Engineer: What is the starting design, and how does it sit on its target?

Analyst: It is a 74-residue minibinder against a bacterial cytosol aminopeptidase domain-containing protein.

The target is: MGKLKPDVHVTGIVPTAENLPDANAQRPGDIFYAKNGKSIMVDNTDAEGRLILTDGLHLAGQEKATHILDIATLTGACVRALGLSVAGIMGNAPKLVQAVIRSGQNQGELFWELPLPEEYKDLLKTPYADLNNIGGPVAGALTAGLFLQEFVPERTPWVHLDIAGPFIREKEWKYYEAGAIGFGLKTLVDLAERFNEYQLMETLIARSLS

The starting binder is: HDSEYDRRLAEFFDRFGNGQFIMAFSEDPSPSIRFLLLSNNGDYIRVGEADPDEIDTREDFVEIFLRVLERARR

Structure prediction before any mutation:
Amino acid sequence: MGKLKPDVHVTGIVPTAENLPDANAQRPGDIFYAKNGKSIMVDNTDAEGRLILTDGLHLAGQEKATHILDIATLTGACVRALGLSVAGIMGNAPKLVQAVIRSGQNQGELFWELPLPEEYKDLLKTPYADLNNIGGPVAGALTAGLFLQEFVPERTPWVHLDIAGPFIREKEWKYYEAGAIGFGLKTLVDLAERFNEYQLMETLIARSLS
Amino acid sequence: HDSEYDRRLAEFFDRFGNGQFIMAFSEDPSPSIRFLLLSNNGDYIRVGEADPDEIDTREDFVEIFLRVLERARR
Repeated sequence: MGKLKPDVHVTGIVPTAENLPDANAQRPGDIFYAKNGKSIMVDNTDAEGRLILTDGLHLAGQEKATHILDIATLTGACVRALGLSVAGIMGNAPKLVQAVIRSGQNQGELFWELPLPEEYKDLLKTPYADLNNIGGPVAGALTAGLFLQEFVPERTPWVHLDIAGPFIREKEWKYYEAGAIGFGLKTLVDLAERFNEYQLMETLIARSLS
Repeated sequence: HDSEYDRRLAEFFDRFGNGQFIMAFSEDPSPSIRFLLLSNNGDYIRVGEADPDEIDTREDFVEIFLRVLERARR
């Protein structure tokens, strides 16, 4: 059994409860200005969780990230698509997506890949800002992923993990047993501990040549 | 015997994120683990850093996560 030491610099970015967007009185029709310079029309304040993630993705770029993973209880659409036992995964780097799925399988955390169709970016268009924070009544898990992708640093491998379904299941579990764990965390820790075993630095090299 | 450990992990998601977290890997000649708390206006503070050489097991790695987050609560 080898050592479980990460060979890379790992930065965890945690939104705080003190700084949640609802504490700052976001209203429908308001324009939110992300740190990356984009303006966002806030058409649905119930989807405000994706707003703070935009600045978190920007911060990851400022930290010179070579790989970014975000995890969120983001959409009811993901719950309807995959149920309570499987999370959605989307991303711009197939090798990173597959590494997360493999890591998840080893940790008992199931992820199923969903697409990021370029055509669906039109659903986020608005005349009032660079982006709308929602993309309408269909494909909500995909349009949420496409929204976040607009804030991923250029040429940076990234995956988005929508854990809304498994999060609901784990909340119900807390009513019946002591000790609960956040879905996705074991996968994130495994990826950090075994970064070289998943050959993720090779993903960066291939991305750099494209 | 690890119910306290599991409870602290659940508090991670319940207290410091609305079920949200970003993990960023970067190239650095001196590998480390650190955490940043992000405000809704995009400002942040660093709440901790750990040396990977202090990590012998998976439990050590998660323990460092929890220890850094505990400092952030203060």

Every structure and outcome here is computed, and none is measured. The binder's first two strands pair, backbone to backbone, with the target's H9 to V14 strand, and the first also pairs with the target's T66 to I71. Binder I22, M23 and F25 reach hydrophobic surfaces, while its first helix rests against target A180 to L185.

Engineer: How does the candidate R34L+L36V+L37G+F65L fare?

Analyst: The modelled interface deteriorates. Binder position 34 loses its salt bridge to target E63 and hydrogen bonds to H9 and T11. The shorter V36 keeps only target L59 as a packing partner, and G37 scarcely reaches target V14. Strand pairing survives, so thinner side-chain coverage is a plausible cause.

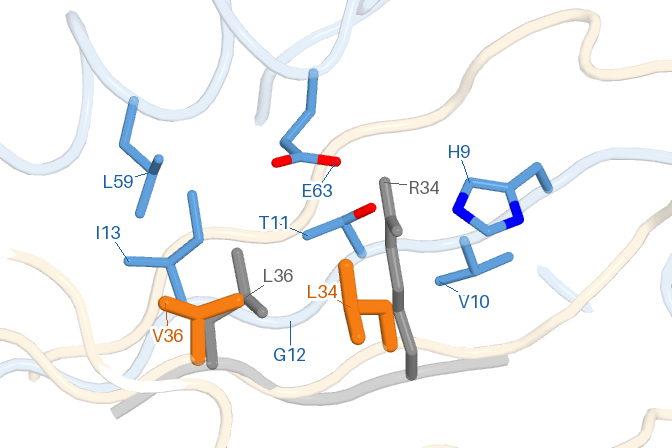
L36V and R34L near target T11, L59 and E63, with old side chains gray, new ones orange and target residues blue. Here and below, any dashes link polar atoms that lie close in one sampled model; some don't hold up in repeat predictions, and the text doesn't count them.

Engineer: What about G17N+F21V+A24E?

Analyst: It is less likely to bind, by the model, and has no reliable pose. Binder F21 had lain against target V14, I71 and L188, and A24 against target A60. Glutamate might sit poorly there, near target E63, but the mutations cannot be separated.

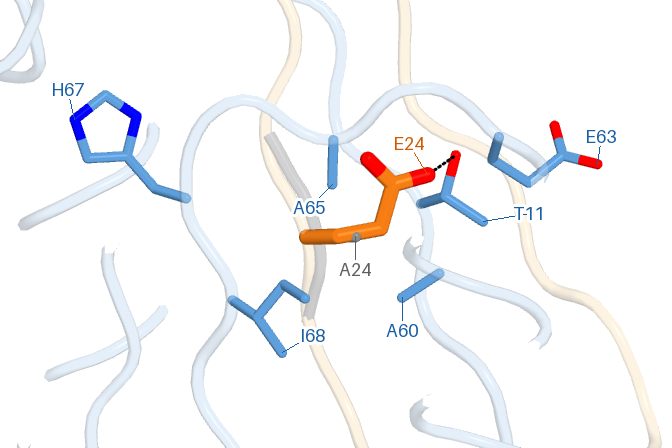
A24E with target T11, A60, E63 and I68.

Engineer: And A24F alone?

Analyst: That is predicted to be tolerated, with no gain, so the baseline stays. The ring extends beyond target A60 to T11, I13, E63, A65 and I68, while binder L36 loses touch with E63. There is evidently room, but filling it brings no advantage.

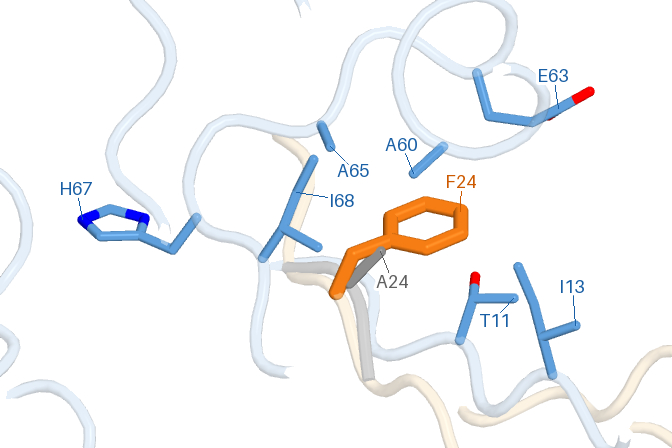
A24F with target I13, A60, E63 and I68.

Engineer: What happens with F21L+P29R?

Analyst: It is predicted to bind more tightly and becomes the baseline. Binder L21 gives up the ring's packing but keeps its backbone bond to target I71. Where proline made no lasting contact, R29 hydrogen-bonds to target H9, and binder S26 and E27 gain bonds to target K64 and T66. A better-anchored loop may outweigh the lost packing, though neither mutation is isolated.

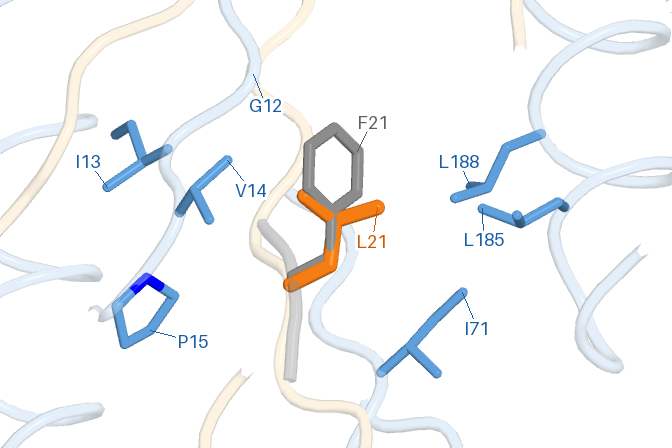
F21L with target V14, I71 and L188.

Engineer: How does A10E+D14R+F35V+N40S compare?

Analyst: The modelled interface improves, and all four carry forward. The contacts do not explain why: binder position 14 loses a salt bridge to target K171, V35 loosens from target G12, and E10 and S40 only graze the target. Elsewhere, binder I22 regains contact with target L57.

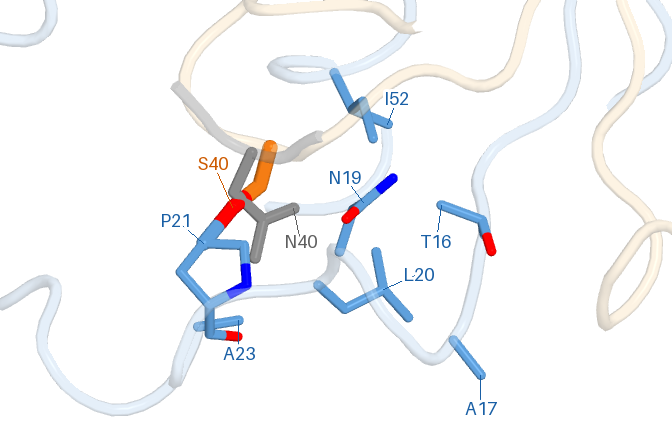
N40S with target N19, L20 and I52.

Engineer: What does P31D do?

Analyst: It is predicted to be damaging. Binder P31 rested on target D7 and V8; aspartate trades that for a backbone bond to target H9. The bonds from binder S26 and E27 to target K64 and T66 also vanish, suggesting that proline's rigid ring holds the loop in shape.

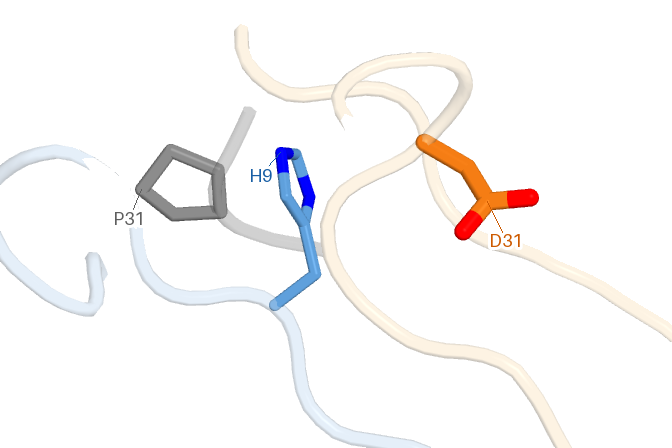
P31D beside target H9, with the old binder laid onto the new pose.

Engineer: And E27D+D28S?

Analyst: This candidate is predicted to bind more weakly. Binder E27 lay along target T66, F195 and M201 and bonded to the backbone of E202. Aspartate, one carbon shorter, only brushes T66 and M201. Binder S28 picks up target H9, but R29 stops packing there, so either mutation could be responsible.

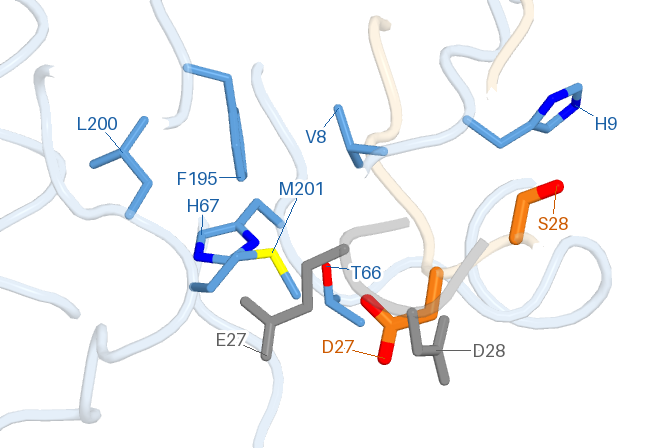
E27D and D28S with target H9, T66, F195 and M201.

Engineer: What comes of F12I+L21A+F25K+L36V?

Analyst: It is far less likely to bind, by the model, with no dependable pose. Binder F25 had filled a hydrophobic pocket including target V8, V10, L69, L191 and F195. Burying lysine's charge there is probably costly, although shrinking binder L21 and L36 may contribute.

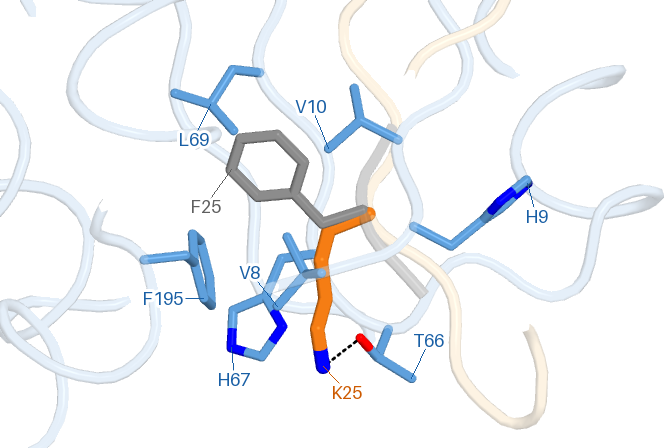
F25K with target V8, V10, L69 and F195.

Engineer: How about R29N+L38G?

Analyst: The modelled interface deteriorates sharply. Binder N29 no longer holds target H9, and the loop's bonds to target K64 and T66 go. Binder G38 loses leucine's packing on target I13 and I52, plus a backbone bond to T16. Both ends of the second strand seem to loosen together.

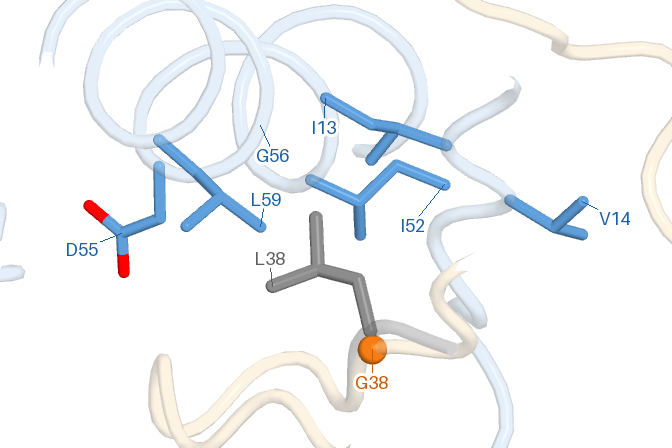
L38G with target I13, V14 and I52.

Engineer: What is the outcome for P31A?

Analyst: Weaker binding is predicted. Alanine only skims target V8 and H9, and binder S26 and E27 again lose their bonds to target K64 and T66. Since an uncharged replacement also suffers, losing proline's shape seems a better explanation than aspartate's charge.

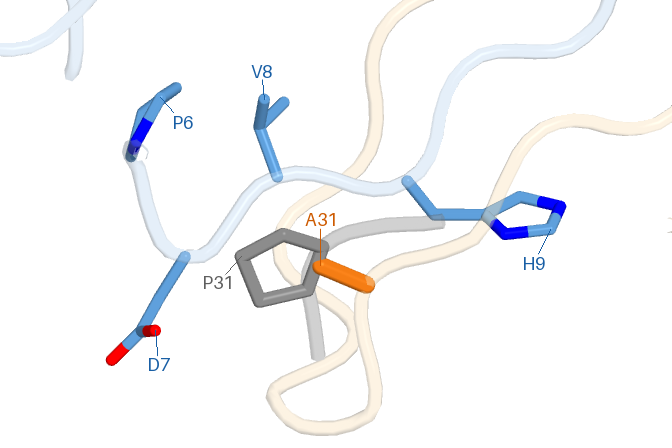
P31A with target D7, V8 and H9.

Engineer: And F25S+P31Y?

Analyst: The pair is predicted to be damaging. Binder S25 keeps the strand pairing and hydrogen-bonds to target T66 and H67, but vacates the hydrophobic pocket. Binder Y31 bonds to target H9 and T11, yet the same loop anchors disappear. The new polar contacts apparently cannot replace the two original rings.

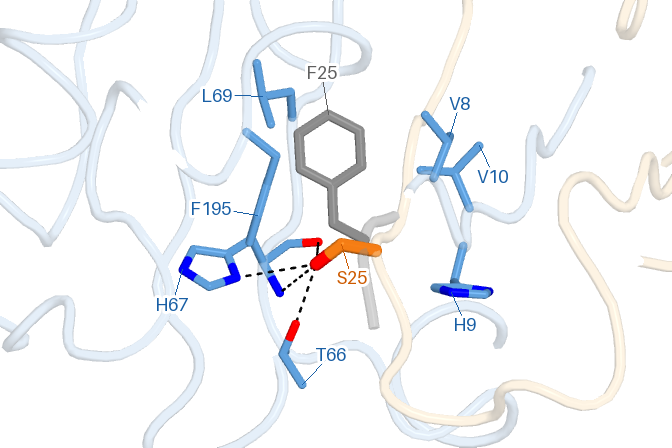
F25S with target V10, T66, H67 and F195.

Engineer: Where does F16L+R73L land?

Analyst: It is more likely to bind, by the model, and is the new baseline. Binder L16 settles against target V14, which phenylalanine only grazed, and binder E10 gains a salt bridge to target K174. Position 73 stays out of steady contact. A better-seated first helix is one possible reason.

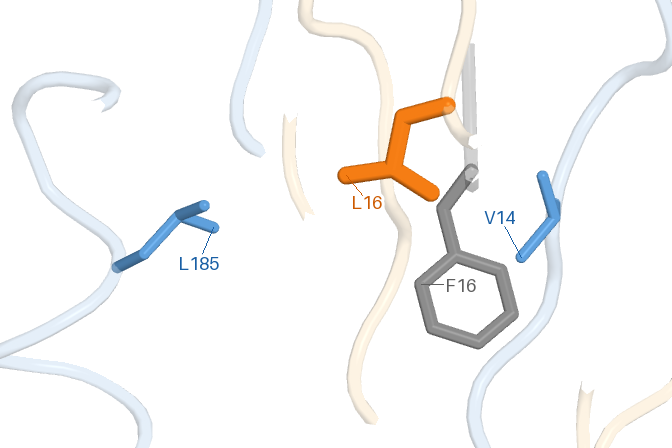
F16L with target V14 and L185.

Engineer: What about L9M+E10F+E27D+G42D?

Analyst: The modelled interface is essentially unchanged, so none is kept. Binder M9 shifts from target I181 to L185, and F10 swaps the salt bridge with target K174 for packing on G179 and A180. Binder D27 loses target F195 and E202, while D42 stays peripheral. Gains may offset losses, and E27D is evidently tolerable in some combinations.

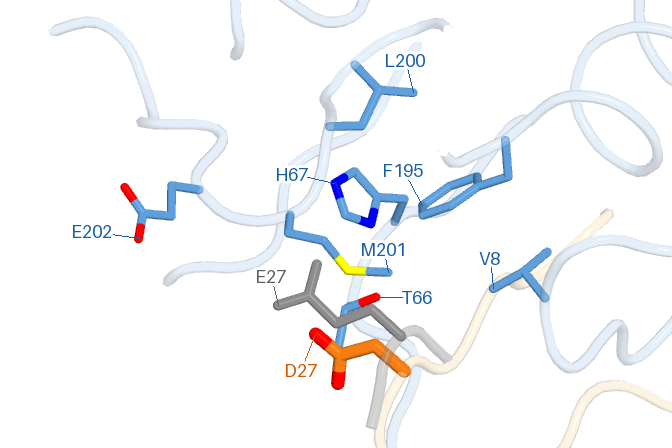
E27D with target T66, F195, M201 and E202.

Engineer: How does D6Y do?

Analyst: It is predicted to be advantageous and joins the baseline. Binder D6 formed a salt bridge with target K186; tyrosine instead lies against K186 and V189. Binder H1 and Y5 also gain hydrogen bonds to target E193. Lysine's long hydrocarbon stem can support a ring, which may suit this spot better than charge pairing.

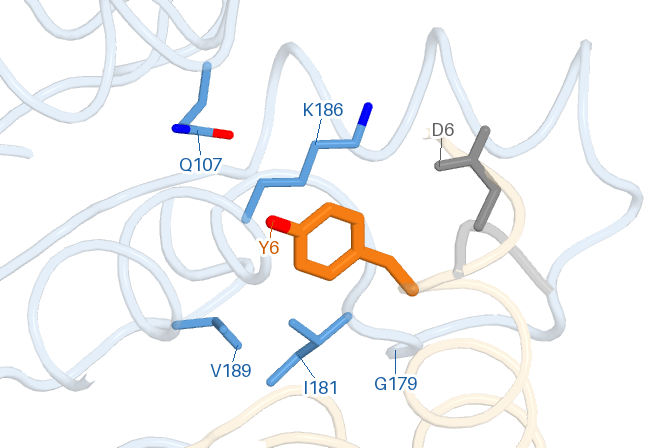
D6Y with target K186 and V189.

Engineer: And S3E+L16I+R34K?

Analyst: Tighter binding is predicted, and all three are kept. Binder E3 forms a salt bridge to target K186 where serine had no steady partner. Binder I16 preserves a backbone bond to target A17, and K34 lets go of target H9 but retains the salt bridge to E63. The added charge pair may help, though it is not isolated.

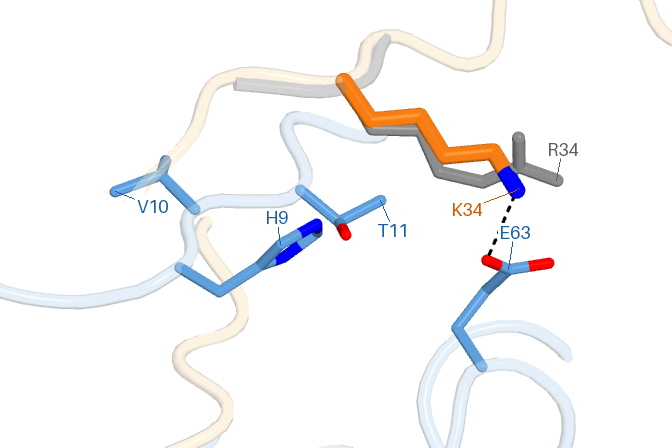
R34K with target H9, T11 and E63.

Engineer: What does I22V+R46A give?

Analyst: The modelled interface deteriorates. Binder V22 keeps its strand pairing but, being shorter than isoleucine, no longer reaches target L53 and D70. Position 46 has no steady target contact either way, so lost packing is the likelier cause, though an effect on the binder's fold remains possible.

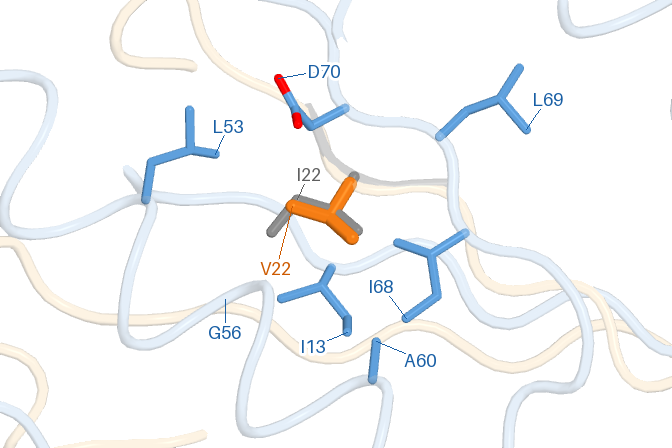
I22V with target I13, L53, G56 and D70.

Engineer: Which design is best overall?

Analyst: The one carrying S3E+D6Y+A10E+D14R+F16I+F21L+P29R+R34K+F35V+N40S+R73L. It is far more likely to bind than the start, by the model, and its predicted interface is confident.

Its sequence is: HDEEYYRRLEEFFRRIGNGQLIMAFSEDRSPSIKVLLLSSNGDYIRVGEADPDEIDTREDFVEIFLRVLERALR

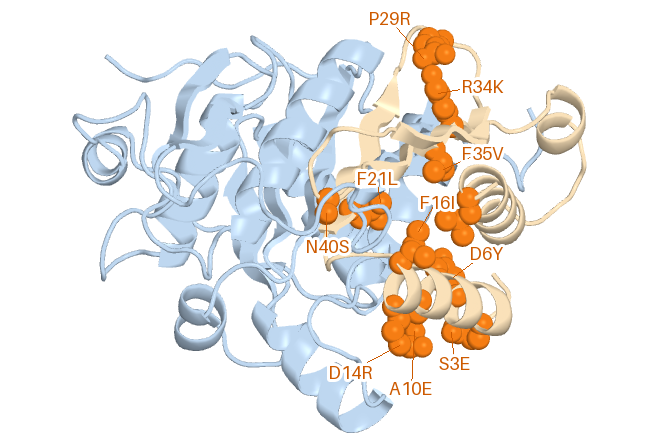
The whole final complex, target pale blue and binder pale orange, with side chains that differ from the start as orange spheres.

Engineer: So what does this target want from a binder?

Analyst: The predictions favor two strands paired with the target's backbone and supported by substantial hydrophobic side chains: binder I22 against target I13 and L53, F25 in the pocket around target L69 and F195, L36 against target L59, and L38 against target I52. Leucine suffices at binder position 21.

In the connecting loop, they favor binder P31, with R29 on target H9 and E27 near target T66. Around the edges, they favor a positive residue at binder position 34 facing target E63, glutamates at 3 and 10 facing target K186 and K174, and tyrosine at 6 against target L185 and K186.

They disfavor replacing P31, putting a polar or charged residue at binder position 25, and trimming the strands' hydrophobic side chains, while extra bulk at 24 earns nothing. Only the single mutations at binder positions 6, 24 and 31 are isolated; the other preferences are inferred from combinations.